# Swapping side chains on a minibinder against an OmpA domain

The surface this binder covers is a stretch of strands, edged by loops and helices, on an OmpA domain-containing outer membrane protein from Desulfonema magnum. It mixes nonpolar side chains with exposed backbone and acidic groups. The 77-residue minibinder lays its second and third helices across it.

Target sequence: MRSVVIWAVPRSFSPAKSIPSEIADDKPRVGALIQFDFDSDAVRSESYPLLREFGAAFQEDLPDAVFVVEGHADSKGTDEYNMDLSRRRARAVKAFLTSVFQIEESRLNVRAYGESRPIASNDTEHGRALNRRVEFVREK

Starting binder: ERLEEDAREMRRLRDKEREIIKEIKESKDSEERRKLYRKLMVEFIKLTQILRASGNSSKVMEILREVISDLKELLKQ

Modelled complex:
Amino acid sequence: MRSVVIWAVPRSFSPAKSIPSEIADDKPRVGALIQFDFDSDAVRSESYPLLREFGAAFQEDLPDAVFVVEGHADSKGTDEYNMDLSRRRARAVKAFLTSVFQIEESRLNVRAYGESRPIASNDTEHGRALNRRVEFVREK
Amino acid sequence: ERLEEDAREMRRLRDKEREIIKEIKESKDSEERRKLYRKLMVEFIKLTQILRASGNSSKVMEILREVISDLKELLKQ
Repeated sequence: MRSVVIWAVPRSFSPAKSIPSEIADDKPRVGALIQFDFDSDAVRSESYPLLREFGAAFQEDLPDAVFVVEGHADSKGTDEYNMDLSRRRARAVKAFLTSVFQIEESRLNVRAYGESRPIASNDTEHGRALNRRVEFVREK
Repeated sequence: ERLEEDAREMRRLRDKEREIIKEIKESKDSEERRKLYRKLMVEFIKLTQILRASGNSSKVMEILREVISDLKELLKQ
């Protein structure tokens, strides 16, 4: 007597917004909390000291390096809204570094991920605060 | 007292970040390094949250500069 085995196809839902994902690659990187006004790409002055420390390091100690400035958001709002906001915020951070430290434009590339690359759970405010970040990723 | 608590927590985070950086430098596995960079990022963001809460006080800024010095070495790789 032969048995018929019926393979259940796994049903996948994409709960990725609430679950931390792996970082896209293993390139050297650092992530930071950069302060912006609500719904704004204007960097708040509270973040200037932190950005000055990064700018000095990139200019003085890493003059050969090329970085990607990556924008990231939490899951509040639509994917499209968060993509646009994270892109504008990454551009603002780049603009601060290039104008204040005269870092060449070609050394800082912008990439945005919106809410698609969480590093913590979006189910808590603590986790969402970690996801609202900018990363500096060494490309070269 | 509040400043001392912030500095103490910043030093704890700095020490934790140093250990993670050491693990990254010793790792030969790409997937392991991705997970370690995620851990490092979480710890550094926590440190920047304390920095913000302290109003960028000089004591916590000193510790931040130590951490950034360690990160510079990692970023040179």

Every structure and binding effect described here comes from computation, and none has been measured. Each round makes swaps in the binder and compares the result with the parent sequence, the best design so far.

## L75F

What happens when L75, on helix 3, becomes aromatic? The swap is expected to help. Leucine lies against target P28, R29, L62 and F67, with a backbone hydrogen bond to R138. Phenylalanine keeps all of these and also packs against target V30 and R138, so the ring probably fills this largely nonpolar site more completely. F75 joins the parent sequence.

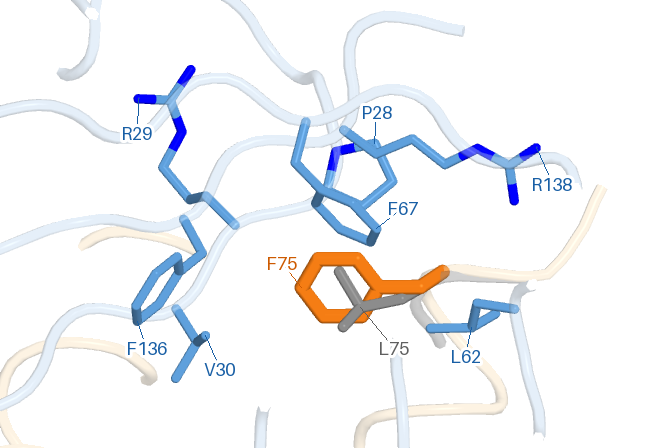
L75F amid target P28, R29, V30, L62, F67 and R138, with the old side chain gray, the new one orange and target residues blue. Only one of the repeated predictions is pictured each time, with dashes for its possible hydrogen bonds; the text follows the consensus of the predictions, so the two can differ.

## R33H and Q77W

How does the design take R33H on helix 2 together with Q77W at its tail? It becomes a far poorer predicted binder. The tryptophan finds target P28, R138, E139 and K140, where glutamine had no lasting contact. Histidine, shorter and mostly uncharged, gives up arginine's salt bridge to target D26. Either swap could be responsible, and both are dropped.

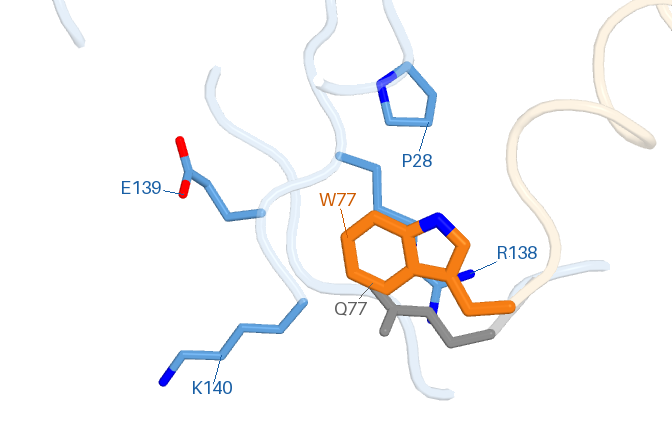
Q77W beside target P28, R138, E139 and K140.

## R65I, L74I and Q77E

What do R65I and L74I on helix 3 do alongside Q77E? The trio is expected to hurt, and the parent sequence stands. I74 rests more firmly on target P28, while E77 makes no stable contact. I65 still touches target E53 but cannot form arginine's salt bridge with it, a plausible though unisolated cost.

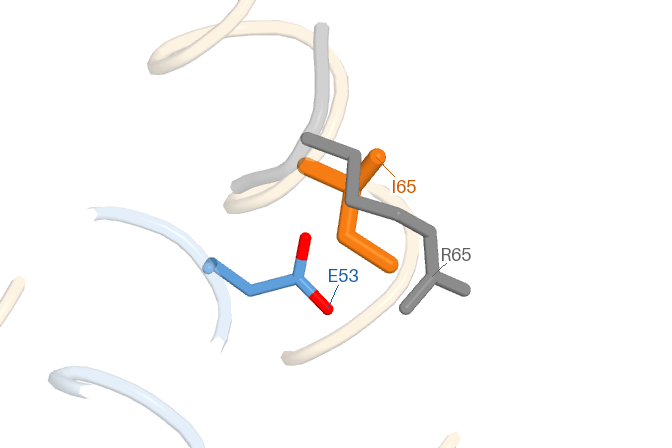
R65I next to target E53.

## R34Q

Does the charge at binder position 34 matter? R34Q leaves predicted binding about level and is not kept. Arginine on helix 2 lies along target I23, D25 and D26, and glutamine retains the two aspartates. Positive charge appears dispensable here, despite the acidic neighbors.

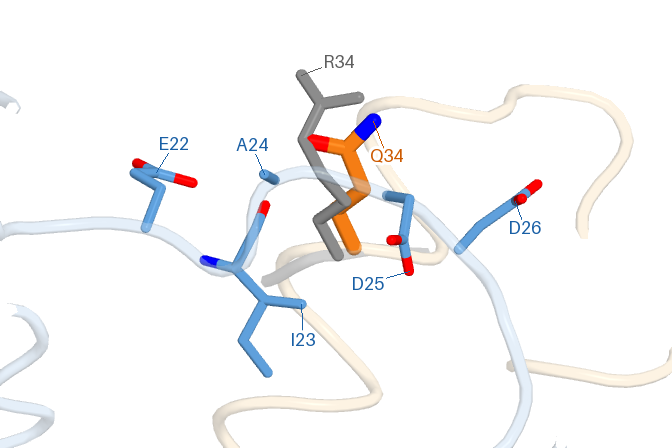
R34Q along the target stretch from E22 to D26.

## N56Y

What about a tyrosine in the loop between helices 2 and 3? N56Y gives a poorer predicted binder and is set aside. Both residues hydrogen-bond to the backbone of target E46 and touch P49, and tyrosine adds packing on E46. Binder L51 loses target L50 while binder F44 gains it. These contacts offer no clear explanation.

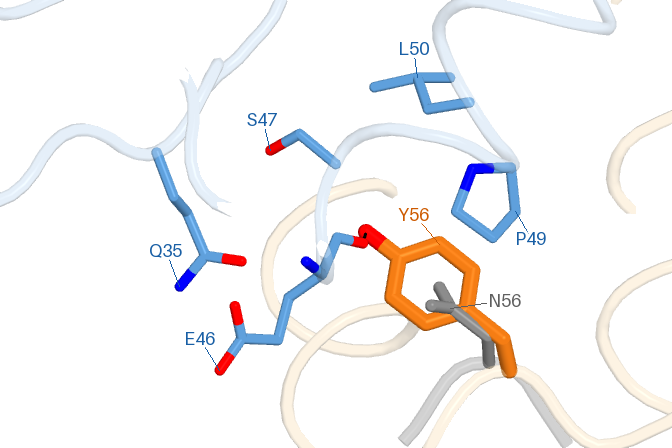
N56Y near target E46, P49 and L50.

## R38Y

How does R38Y fare on helix 2? It is expected to hurt, so arginine stays. Tyrosine preserves the contacts with target I23 and I119, including the hydrogen bond to the I119 backbone, and adds P20. Elsewhere, binder R52 leaves target L33. Arginine's charge or flexibility may matter, but the contacts do not settle it.

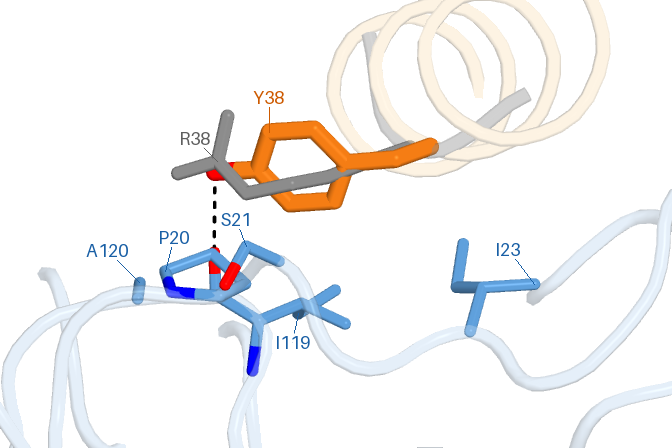
R38Y with target P20, I23 and I119.

## F44L

What if F44, on helix 2, shrinks to leucine? The result is a poorer predicted binder. The ring spans target V30, A32 and F54, whereas leucine reaches only V30. The smaller side chain likely leaves this hydrophobic patch underfilled, and F44 remains.

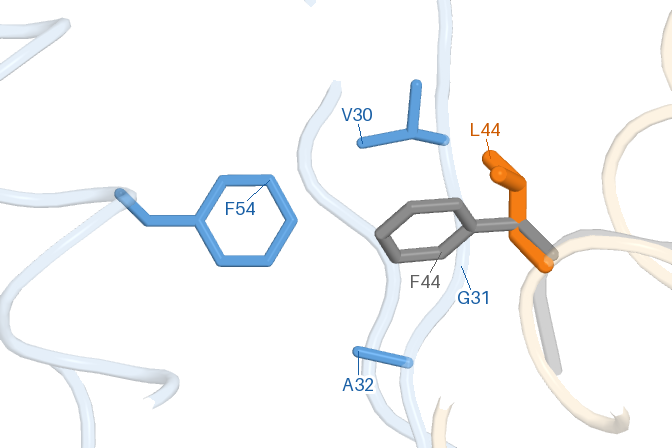
F44L facing target V30, A32 and F54.

## R52I and I68M

What comes of pairing R52I on helix 2 with I68M on helix 3? Together they are expected to help, and both enter the parent sequence. Arginine touched target L33 and Q35; isoleucine touches Q35 and E46. M68 meets the same target residues as I68, E53 and F54. A compact side chain at 52 or a flexible one at 68 may fit better, but their shares cannot be separated.

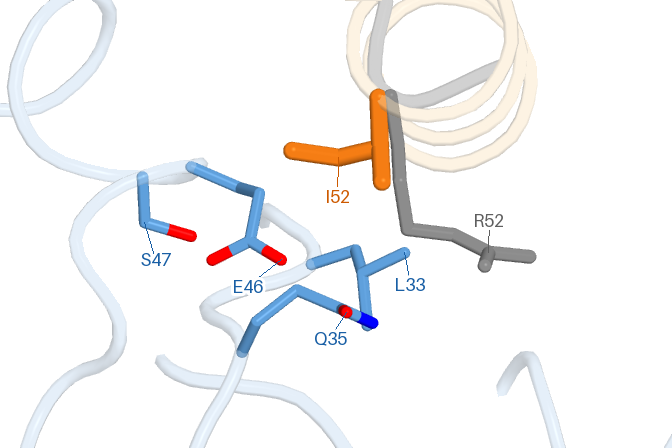
R52I among target L33, Q35 and E46.

## M41S and N56Y

What happens when M41S on helix 2 accompanies N56Y? Predicted binding hardly moves, and the pair is not adopted. Methionine spreads over target I23, R29, V30, G31, I119 and E135. Serine trades all that packing for a hydrogen bond to the G31 backbone. Y56 again adds packing on target E46. Since tyrosine alone was unfavorable in an earlier parent sequence, serine may be offsetting it.

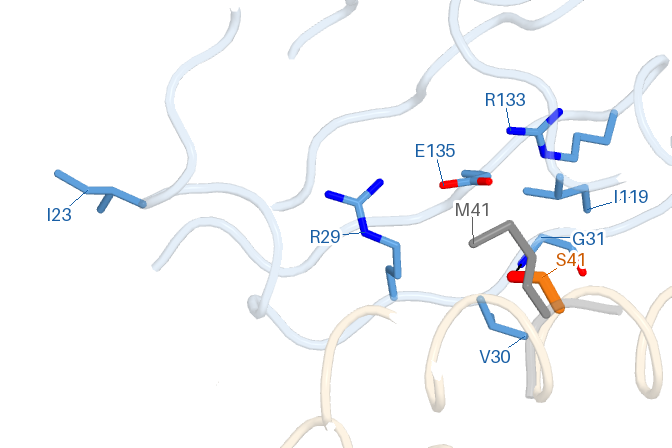
M41S with target I23, R29, V30, G31, I119 and E135.

## L40F, V42I and L74F

What does added bulk do, with L40F and V42I on helix 2 and L74F on helix 3? No real change in binding is expected, and none is retained. F40 reaches target V30, and F74 covers P28, R29 and V30, where the leucines only grazed the surface. However, I42 loses valine's contact with target L130, and binder R33 loses its salt bridge to target D26. Gains and losses may cancel.

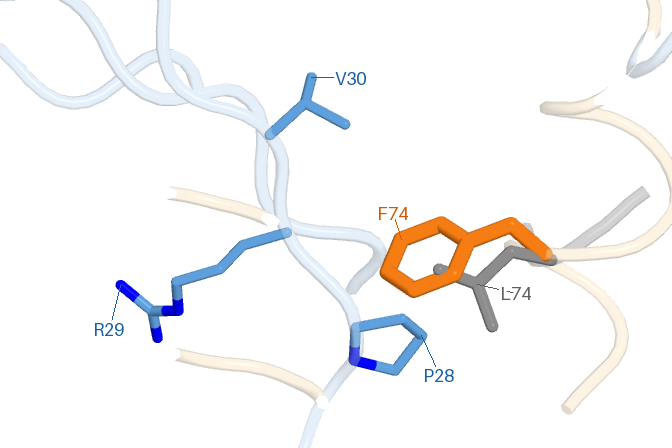
L74F over target P28, R29 and V30.

## K35E, M41S and T48V

How do K35E, M41S and T48V, all on helix 2, work together? They make a better predicted binder and are all carried forward. Neither lysine nor glutamate at 35 holds a target contact. S41 again replaces broad packing with a hydrogen bond to the target G31 backbone. V48 gives up threonine's hydrogen bond to the target L33 backbone and its contact with A32, sitting instead against L33 and L50. Valine plausibly suits those leucines, though no swap can be credited alone.

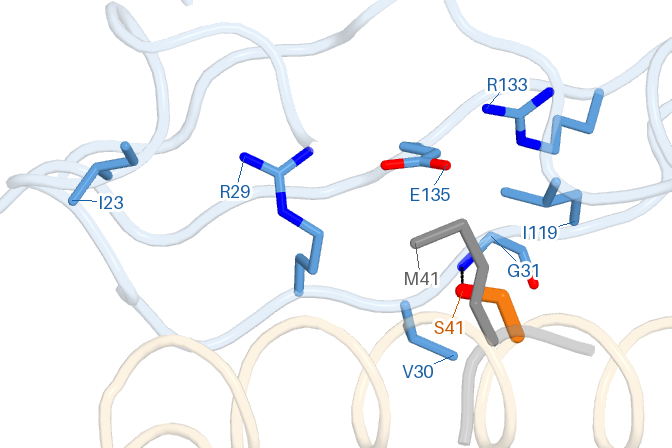
M41S beside target R29, V30, G31, I119 and E135.

## D6L, R34E and I52M

What follows from D6L on helix 1 with R34E and I52M on helix 2? The design is about as good a predicted binder as the parent sequence, which stays. Binder position 6 remains off the interface. R34, by now hydrogen-bonded to the target I23 backbone, gives way to a glutamate touching D25. M52 keeps target Q35 and E46 but loses L33, which I52 has come to touch. Even a charge reversal seems tolerable in this company.

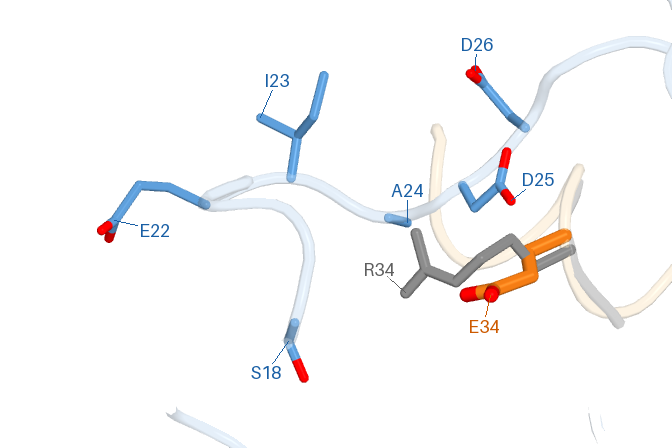
R34E near target I23, D25 and D26.

## R34D and L40I

And R34D combined with L40I, both on helix 2? Expected binding is essentially unchanged, so neither is kept. Aspartate exchanges arginine's hold on target I23 for a salt bridge and a backbone hydrogen bond with R29, perhaps an even trade. I40, like leucine, only skims the target.

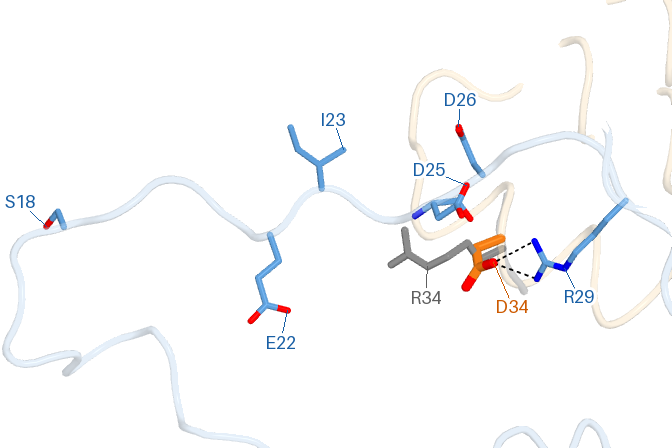
R34D with target I23, D26 and R29.

## V48L

What does one more carbon do at binder position 48? V48L is expected neither to help nor to hurt, and valine stays. Leucine adds target A32 to the L33 and L50 contacts, while binder F44 loses target L50. The site seems to accept either aliphatic shape.

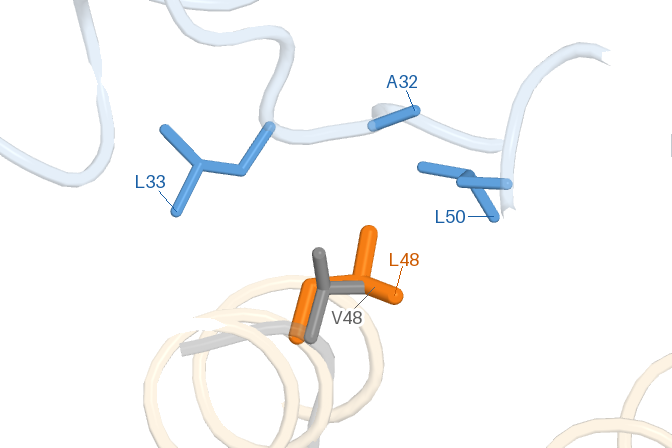
V48L against target A32, L33 and L50.

## L71R, L74I and F75W

How does helix 3 respond to L71R, L74I and F75W? These swaps are expected to hurt badly and are discarded. R71 brings a charge to target V30, where leucine offered a nonpolar match. I74 stays marginal. W75 gains target F54 and F58 but loses packing on R29 and R138. A poorly solvated charge or an oversized ring could each explain the drop.

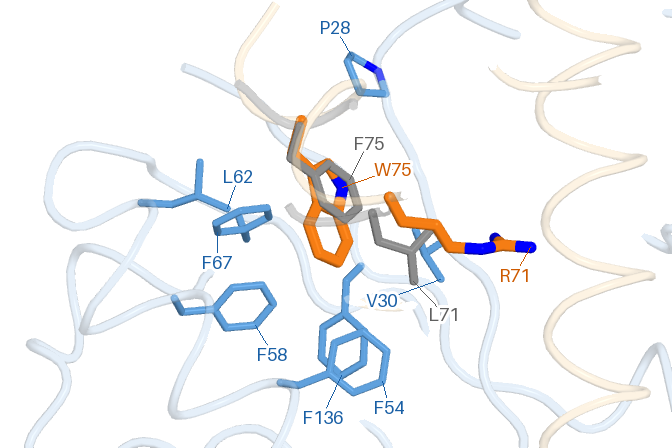
F75W and L71R among target P28, V30, F54, F58, L62 and F67.

## E31R and R34Q

What is the effect of E31R with R34Q on helix 2? Predicted binding stays much the same, as does the parent sequence. Glutamate at 31 brushed target A16, and arginine merely brushes E22 and I23. Q34 loses the hydrogen bond to the target I23 backbone and touches that region only lightly. Both positions appear peripheral.

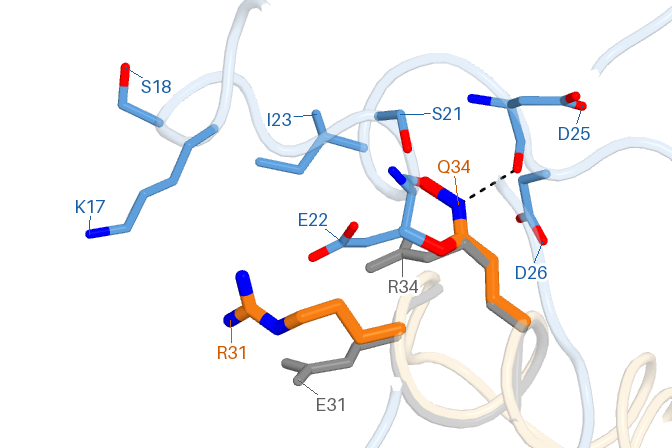
R34Q and E31R near target E22, I23, D25 and D26.

## K76E

What does K76E do at the end of helix 3? It makes little predicted difference and is left out. Lysine lies on target D61 and L62, while glutamate just skims L62 and R138. Binder K72 also loses its salt bridge to target D61, which suggests that this pairing contributes little.

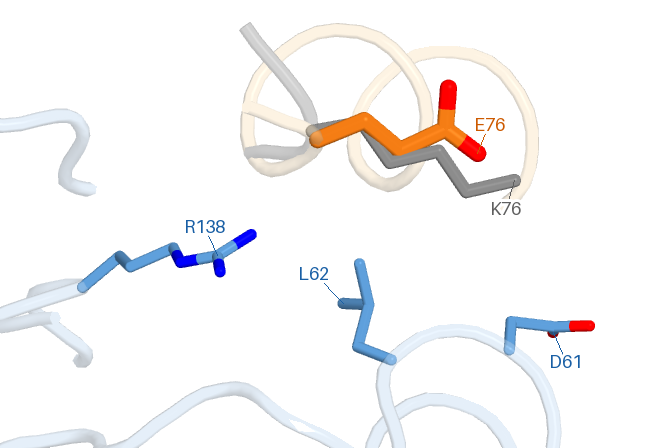
K76E by target D61, L62 and R138.

## What this target wants

The best design comes from round 11. It carries K35E, M41S, T48V, R52I, I68M and L75F, and is a far better predicted binder than the start, with a confidently modelled interface.

Final binder: ERLEEDAREMRRLRDKEREIIKEIKESKDSEERRELYRKLSVEFIKLVQILIASGNSSKVMEILREVMSDLKELFKQ

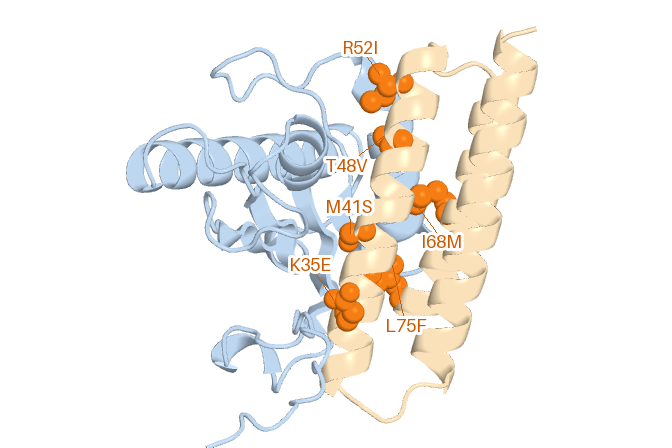
The whole final complex, with the target pale blue, the binder pale orange and side chains that differ from the start as orange spheres.

The predictions favor a nonpolar center with phenylalanine at two binder positions: F44 over target V30, A32 and F54, and F75 among target P28, V30, L62 and F67. Each outperforms leucine. Valine or leucine at binder position 48 suits target L33 and L50. S41, bonding to the target G31 backbone, and the nonpolar I52 and M68 are favored as members of combinations. Binder I45 and L71 complete the modelled packing.

Around that center, the predictions favor binder R38 and N56 over tyrosine. Keeping binder R33 and R65, paired with target D26 and E53, looks prudent on weaker evidence. Binder position 34 accepts varied polar side chains, and 31 and 76 seem tolerant too. Avoid shrinking F44, combining R71 with W75 or H33 with W77, and assuming that extra contacts alone will improve predicted binding.